# Substitutions in a nanobody against a Chloroflexota DNA polymerase

## The starting design

The starting design was a nanobody (VHH) modelled against a largely helical surface of a DNA-directed DNA polymerase from a Chloroflexota bacterium.

Target sequence: MAGRQDEVFRLTDHLLPRPDAEAWRVLSGLLEREQPTTIAYRLARHLSLVLDVKARQERGETLSEVQSQLREHAFVVQKAYDAAANVSADRLERGLRTLLAYEWEVKSGQIEAAPGLEAALAKL

Starting nanobody: QVQLVESGGGLVQAGGSLRLSCAVSGRTPYNYAMGWFRQAPGKEREFVATIYVAVDLALYADSVKGRFTISRDTAKNMVFLQMNSLKIEDTALYYCAVSDPDRLFLVDLRGGYAYWGQGTQVTVSS

Backbone model:
């Protein structure tokens, strides 16, 4: 499971607890190969999955149950399941809100995509 | 599997107000967007407003910002569009839509909405 999705997981792992130097190094590498809005989309999609999985964990669903109910690849669900235990719902909601606002602002022409993404992630 | 029923349309004088309602039934996921779109005769359907329900984030088209407010009733799985200071240009068939949570979480003006209502007519007269 190597590739761009692994880099998104790595970025998320270093952003969600609190941003550290590894987060910025991973982001720099992604920006050399990906459009900023594609990076934002993948991050937001993953955070949304983590939030959904967190609600399921709170209802007592196991990893196997969650994997059977969601249309995502089992490894992706496992990454979200592990992340959900270590990040608060409030932090996930703030992060998702920031990324959704970013996407809208870029698409409506209010901000530039690359500097805007860096600024958005600094606020997490 | 998701069903949408709009209500609240009608005839109103310019400067007046209307409140549209959208009732959503069926299976809705935790993270989705609900939106309002409109289509005037001979024009393409255009985005009006959306709300990302999990994070209560509302977004508006520039043409309605400050005049329209999208909101929701979480308990009843309903979305509302309060339309104030109505203009003749607001005349259109208004549609409620719900995103496909399995495909897009960053919903734009035309993509990511999988379920649509039949629409409710809003007519603004001078």
């Amino acid at each position: 499971m190597a590739g761009r999705q692994d880099e998104v997981f790595r970025l998320t792992d270093h952003l969600l607890p609190r941003p550290d130097a590894e987060a910025w190094r991973v982001l720099s590498g992604l920006l050399e190969r990906e459009q900023p809005t594609t990076i934002a989309y993948r991050l937001a999609r993953h955070l949304s999955l983590v939030l959904d999985v967190k609600a399921r964990q709170e209802r007592g669903e196991t990893l196997s149950e969650v994997q059977s109910q969601l249309r995502e690849h089992a490894f992706v669900v496992q990454k979200a399941y592990d992340a959900a235990a270590n990040v608060s719902a409030d932090r996930l909601e703030r992060g998702l809100r920031t990324l959704l606002a970013y996407e809208w602002e870029v698409k409506s022409g209010q901000i530039e995509a690359a500097p805007g993404l860096e600024a958005a992630l600094a606020k997490l | 599997q998701v069903q949408l029923v709009e209500s609240g349309g009608g005839l109103v004088q310019a400067g007046g107000s209307l409140r549209l309602s959208c009732a959503v039934s069926g299976r809705t996921p935790y993270n989705y967007a609900m939106g309002w779109f409109r289509q005037a005769p001979g024009k393409e359907r255009e985005f009006v407003a959306t709300i990302y329900v999990a994070v209560d984030l509302a977004l508006y088209a520039d043409s309605v910002k400050g005049r329209f407010t999208i909101s929701r009733d979480t308990a009843k799985n309903m979305v509302f569009l309060q339309m104030n200071s109505l203009k003749i240009e607001d005349t259109a068939l208004y549609y409620c839509a719900v995103s496909d949570p399995d495909r897009l979480f960053l919903v734009d003006l035309r993509g990511g909405y999988a379920y649509w209502g039949q629409g409710t007519q809003v007519t603004v007269s001078s």

All structures and binding outcomes here were computational estimates, and none was measured. Residues are numbered sequentially along each chain, without an antibody numbering scheme.

In CDR1, Y30 rested on target L51, N31 hydrogen-bonded to target S48, and R27 lay near the like-charged target R56. CDR2 residues Y52, V55 and L57 covered target E93, L96, R97 and L100, while binder F47, L59 and L109 gathered around target W104. In CDR3, F105 met target R45, and L106 lay against target Y41, A44, L100 and E103. Binder D102 and D108 formed salt bridges with target R71 and K107, respectively.

Each trial made substitutions in the parent sequence, meaning the best nanobody up to that point.

## Trial 1: L59M/F105M/L106V

L59M/F105M/L106V ranked about level with the parent sequence, which was retained. M59 still touched target W104, and the flexible M105 reached target A44 and L100 as well as R45. The shorter V106 only grazed target Y41, and binder D108 lost its salt bridge. Methionine may have compensated by covering surface that L106 had vacated.

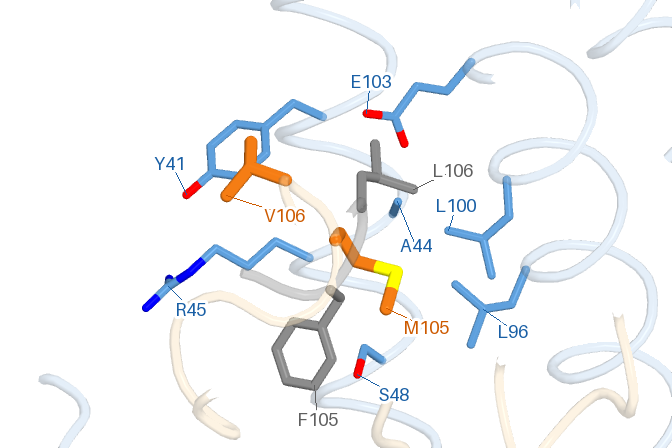
F105M and L106V near target Y41, A44, R45 and L100, with old side chains in gray, new ones in orange and target residues in blue. These views use one predicted model apiece and draw its polar contacts as dashes; the text counts only contacts that most of the models share.

## Trial 2: Y52F/L57A/D102E

Y52F/L57A/D102E was expected to hurt greatly and was dropped. In the parent sequence, Y52 touched target L100, L57 touched target R97 and L100, and D102 paired with target R71. The variant could not be placed reliably, leaving the missing hydroxyl, the smaller hydrophobic side chain and the longer acid all as possible causes.

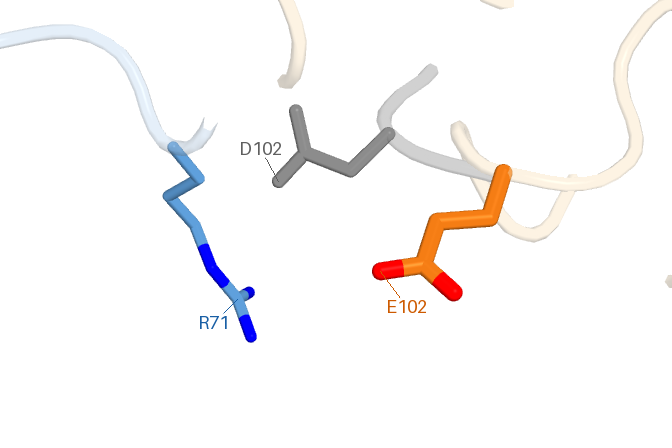
D102E beside target R71.

## Trial 3: P101W/L109K

P101W/L109K ranked higher and became the parent sequence. P101 had made no lasting contact, whereas the broad ring of W101 reached target L49. K109 gave up the leucine's contact with target W104.

The nanobody also shifted: F105 moved from target R45 onto A40, A44 and L100, L106 left target Y41, and D102 stopped packing against target R71 but kept the salt bridge. A more hydrophobic seat for F105 may explain the gain, although neither substitution was tested alone.

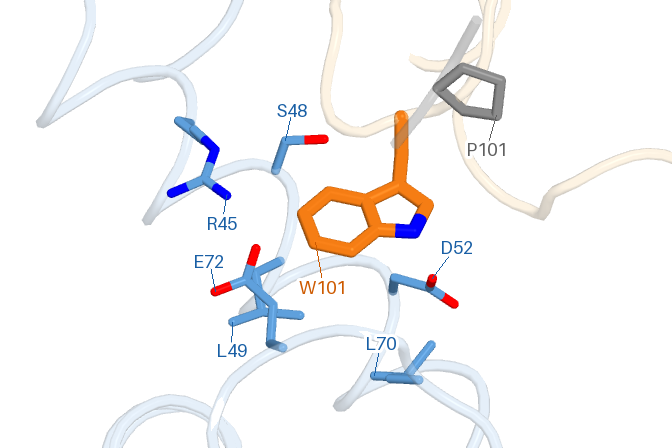
P101W among target R45, S48, L49 and D52.

## Trial 4: R27D/R103G

With R27D/R103G, the design ranked far lower, and the parent sequence stood. Neither arginine had been in steady contact with the target, and the variant's position was uncertain, so contacts did not explain the result. Glycine allows more backbone freedom and may have loosened CDR3.

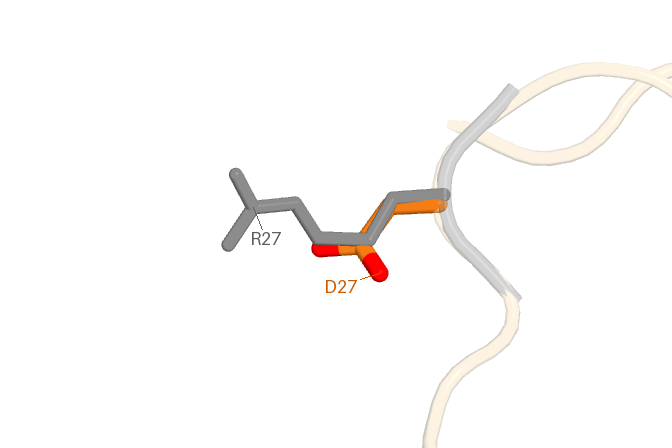
R27D with the variant laid onto the earlier design's pose, where no target residue is near enough to be drawn.

## Trial 5: R27D/D102M/R110P

R27D/D102M/R110P was expected to help greatly, and all three substitutions were carried forward. M102 traded the salt bridge with target R71 for packing against target R45 and a backbone hydrogen bond to target Y41. Binder W101 also gained contact with R45, and binder L104 with target A44.

Methionine and tryptophan can both lie along an arginine side chain, which plausibly suited this patch. D27 and P110 made no stable contacts, though they could have acted indirectly. The tolerance of R27D here suggested that R103G had been the liability in trial 4.

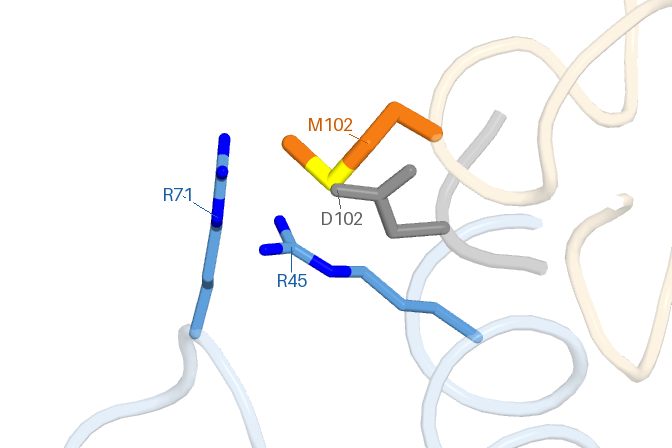
D102M with target R45 and R71.

## Trial 6: Y52E/L57I/D108H

Y52E/L57I/D108H ranked far below the new parent sequence and was discarded. Binder Y52 and L57 had shared target L100, while D108 had lain against target W104 and paired with K107. No dependable arrangement emerged for the variant. Placing a charge beside a leucine, or removing the acid opposite a lysine, could each have been costly.

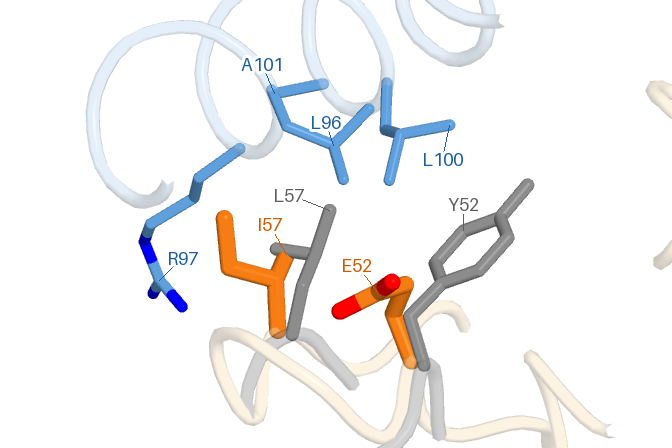
L57I and Y52E, laid onto the earlier design's pose, near target L96, R97, L100 and A101.

## Trial 7: N31R/Y52N/V55P

N31R/Y52N/V55P was expected to hurt severely and was not kept. N31 had hydrogen-bonded to target S48, Y52 had covered target L100, and V55 had touched target E93, L96 and R97, with a backbone hydrogen bond to R97. The new contacts could not be established. Arginine may have been too long, asparagine too polar, or proline too restrictive for the CDR2 backbone.

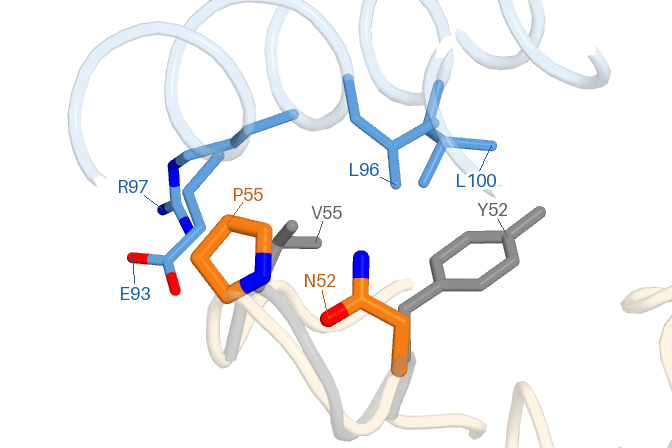
V55P and Y52N, overlaid on the earlier design's pose, with target E93, L96, R97 and L100.

## Trial 8: Y52L/L59Q

The Y52L/L59Q variant ranked much lower, leaving the parent sequence in place. Locally, little seemed lost: L52 still met target L100, and Q59 stayed against target W104 and added a hydrogen bond to it. Farther away, binder W101 regained target L49, but hydrogen bonds disappeared between binder N31 and the target S48 backbone, and between the binder M102 backbone and target Y41. The cost may therefore have arisen in neighboring loops.

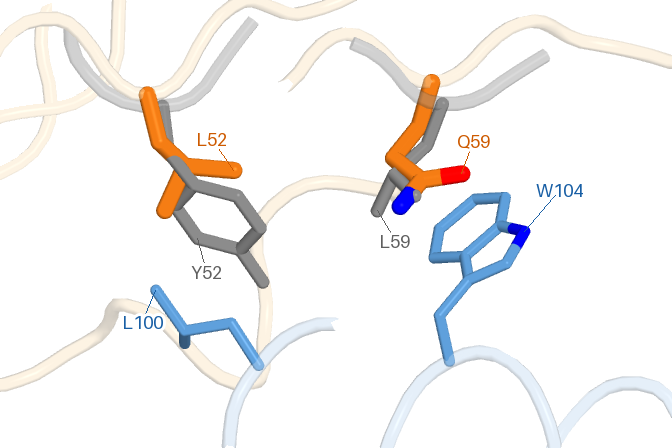
L59Q and Y52L beside target W104 and L100.

## Trial 9: N31F/D56S/F105M

N31F/D56S/F105M ranked far lower and was set aside. F31, lacking an amide, lost the hydrogen bonds to target S48, and S56 only brushed target R97, to which the D56 backbone had bonded. F105 had nestled among target A40, Y41, A44, L100 and E103; M105 retained just E103 and a backbone hydrogen bond to target K107.

Binder Y30 and F47 also lost packing. New contacts from binder Y32 to target S48 and binder L104 to target Y41 apparently could not compensate.

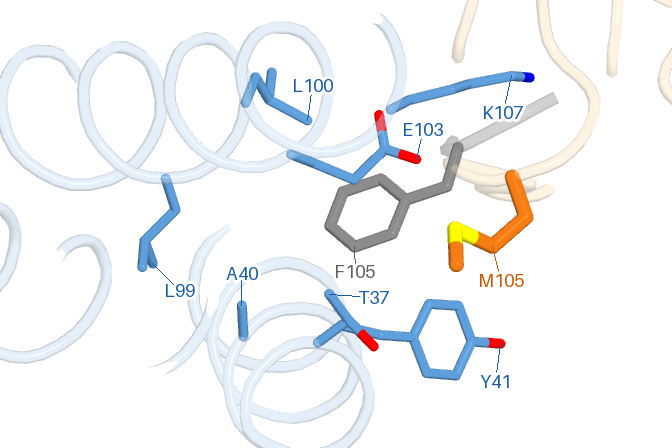
F105M among target A40, Y41, L100, E103 and K107.

## Trial 10: N31S/V55I/F105L

Together, N31S/V55I/F105L were expected to hurt substantially, and none was retained. They shortened the hydrogen-bonding side chain facing target S48, added bulk near target L96 and R97, and removed the ring between target Y41 and L100. The modelled complex was too uncertain to show which change mattered.

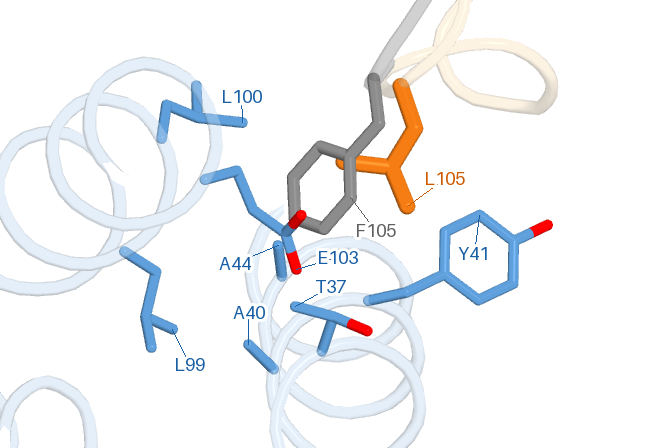
F105L near target A40, Y41, A44 and L100.

## Trial 11: L59W/F105L/D108E

L59W/F105L/D108E ranked far beneath the parent sequence and was rejected. The nanobody shifted, with the bulky W59 meeting target K107 and S108 instead of W104. E108 preserved the salt bridge to K107, but L105 merely skimmed target Y41. Binder Y30 lost target A55, binder N31 lost a hydrogen bond to target S48, and binder F47 left W104. Keeping the charge pair was seemingly insufficient once the surrounding fit deteriorated.

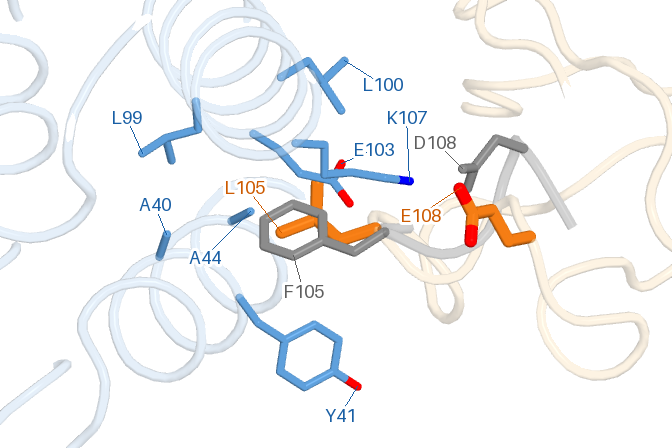
F105L and D108E with target Y41, L100, E103 and K107.

## Trial 12: F105Y/D108L

F105Y/D108L was expected to hurt considerably, so the parent sequence stayed. Tyrosine added a hydroxyl to a ring in largely hydrophobic surroundings, and leucine removed the charge that had paired with target K107. Either might have been responsible, but no trustworthy placement was available to show the new contacts.

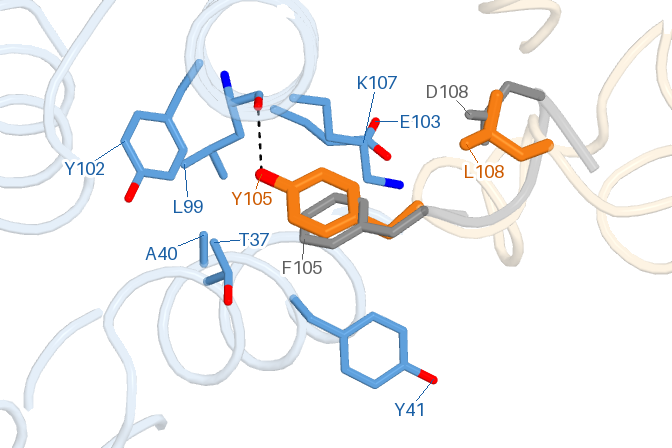
F105Y and D108L near target A40, Y41, E103 and K107.

## Trial 13: Y30W/L59G/L106I

Y30W/L59G/L106I ranked lower and was not adopted. W30 kept target L51 and D52 but lost A55, and G59, without a side chain, scarcely reached target W104. L106 had only grazed target K107, and I106 made no persistent contact. Binder W101 also left target R45. Reduced packing at several sites probably accounted for the decline.

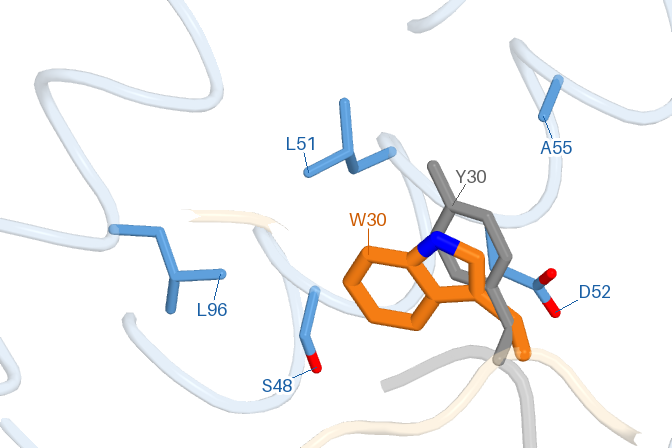
Y30W beside target L51, D52 and A55.

## Trial 14: Y30Q/L57I

After Y30Q/L57I, the design ranked much lower and was dropped. Q30 touched target L70 instead of the tyrosine's patch of L51, D52 and A55. I57 kept target R97 but lost L100 and A101, perhaps because isoleucine branches closer to the backbone than leucine. Binder N31 also lost its hydrogen bonds to target S48, and binder F47 parted from target W104.

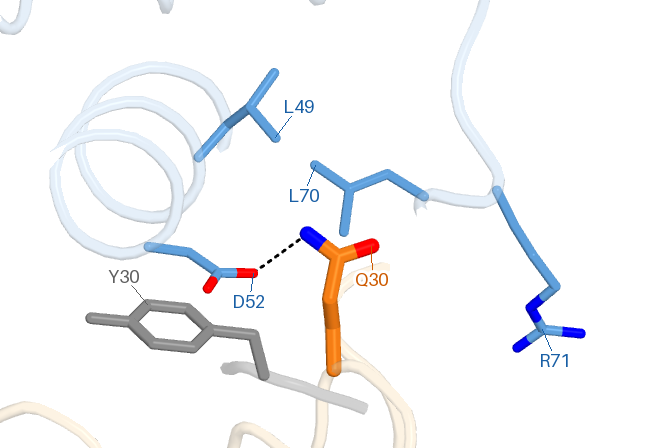
Y30Q, with the old binder laid onto the new pose, near target L49, D52, L70 and R71.

## Trial 15: Y30F/F105L

Y30F/F105L was expected to hurt greatly and went no further. F30 held target D52 but lost L51 and A55. L105 kept target Y41, E103 and the backbone bond to K107, yet no longer reached A40, A44 or L100. Binder L104 lost target A44 too. Leucine may have been too small to fill the ring's site, though the missing hydroxyl at position 30 could also have mattered.

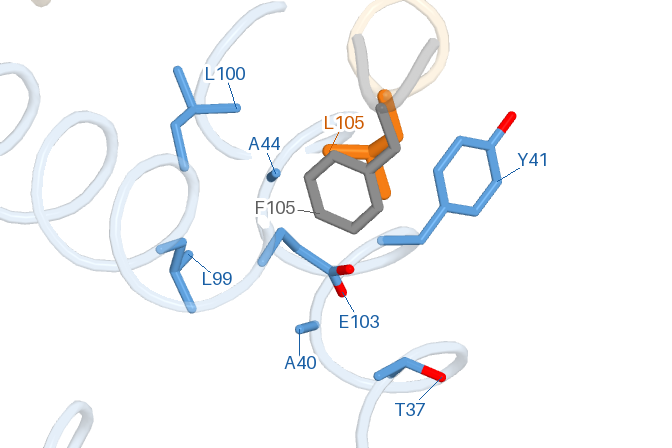
F105L among target A40, Y41, A44, L100 and E103.

## Trial 16: Y52I/L57F

Y52I/L57F ranked far lower, and the parent sequence was kept. I52 still touched target L100, while F57 retained target L100 and A101 but lost R97. Binder Y30 gained a backbone hydrogen bond to target D52, and binder W101 reached target L49. However, binder N31 lost its bond to the target S48 backbone, and binder F47 and L104 lost target W104 and A44, respectively. Reshaping CDR2 seemed to disturb the wider fit even with hydrophobic replacements.

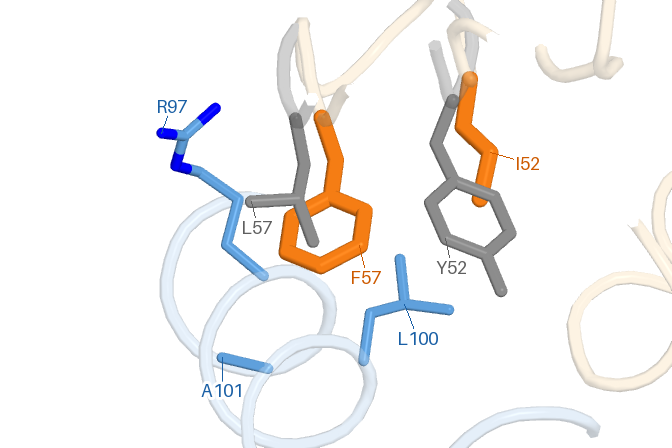
L57F and Y52I beside target R97, L100 and A101.

## Trial 17: Y52S/F105G

Y52S/F105G was expected to hurt severely and was discarded. Both substitutions removed aromatic rings that had bordered target L100, and the prediction did not settle on a reliable complex. Lost hydrophobic surface was a likely cause, possibly compounded by a more flexible CDR3.

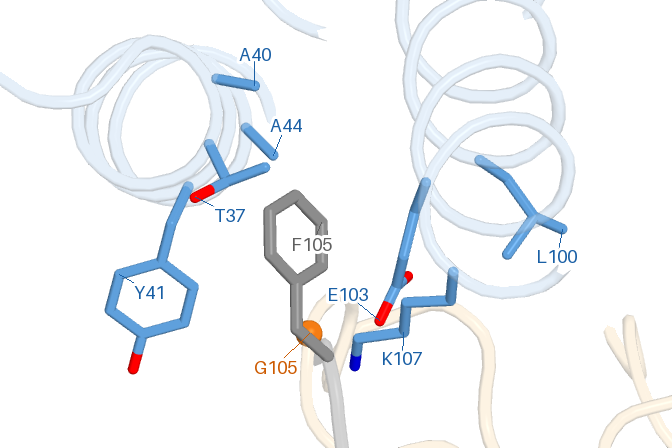
F105G with target A40, Y41, A44, L100 and E103.

## The final design

The best design came from trial 5 and ranked far higher than the start. It carried R27D/P101W/D102M/L109K/R110P, and its interface was predicted with confidence.

Final nanobody: QVQLVESGGGLVQAGGSLRLSCAVSGDTPYNYAMGWFRQAPGKEREFVATIYVAVDLALYADSVKGRFTISRDTAKNMVFLQMNSLKIEDTALYYCAVSDWMRLFLVDKPGGYAYWGQGTQVTVSS

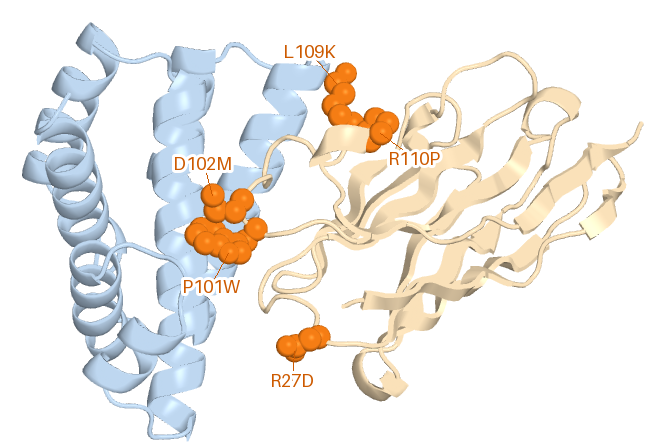
The whole final complex, with the target in pale blue, the binder in pale orange and side chains that differ from the start as orange spheres.

## What this target wanted from a binder

The predictions favored a hydrophobic CDR3: W101 and M102 along target R45, L104 against target A44 and L100, and phenylalanine at 105 among target A40, Y41, A44, L100 and E103. Beside them, the acidic D108 paired with target K107.

Elsewhere, they favored the original contact residues. In CDR1, that meant an aromatic Y30 over target L51, D52 and A55, and the small amide of N31 at target S48. In CDR2, it meant Y52 on target L100, aliphatic V55 and L57 around target R97, and backbone hydrogen bonds from V55 and D56 to that arginine. Hydrophobic L59 and framework F47 covered target W104.

Once CDR3 had shifted, every variant replacing F105 ranked far lower, as did all those replacing N31, Y52 or L57. The predictions also argued against glycine at binder positions 59 or 103 and against removing the acid at 108. Because substitutions always came in groups, these cautions applied to combinations rather than to isolated residues. Even chemically similar replacements often coincided with lost contacts in other loops, so the predictions favored preserving the fit of the whole interface.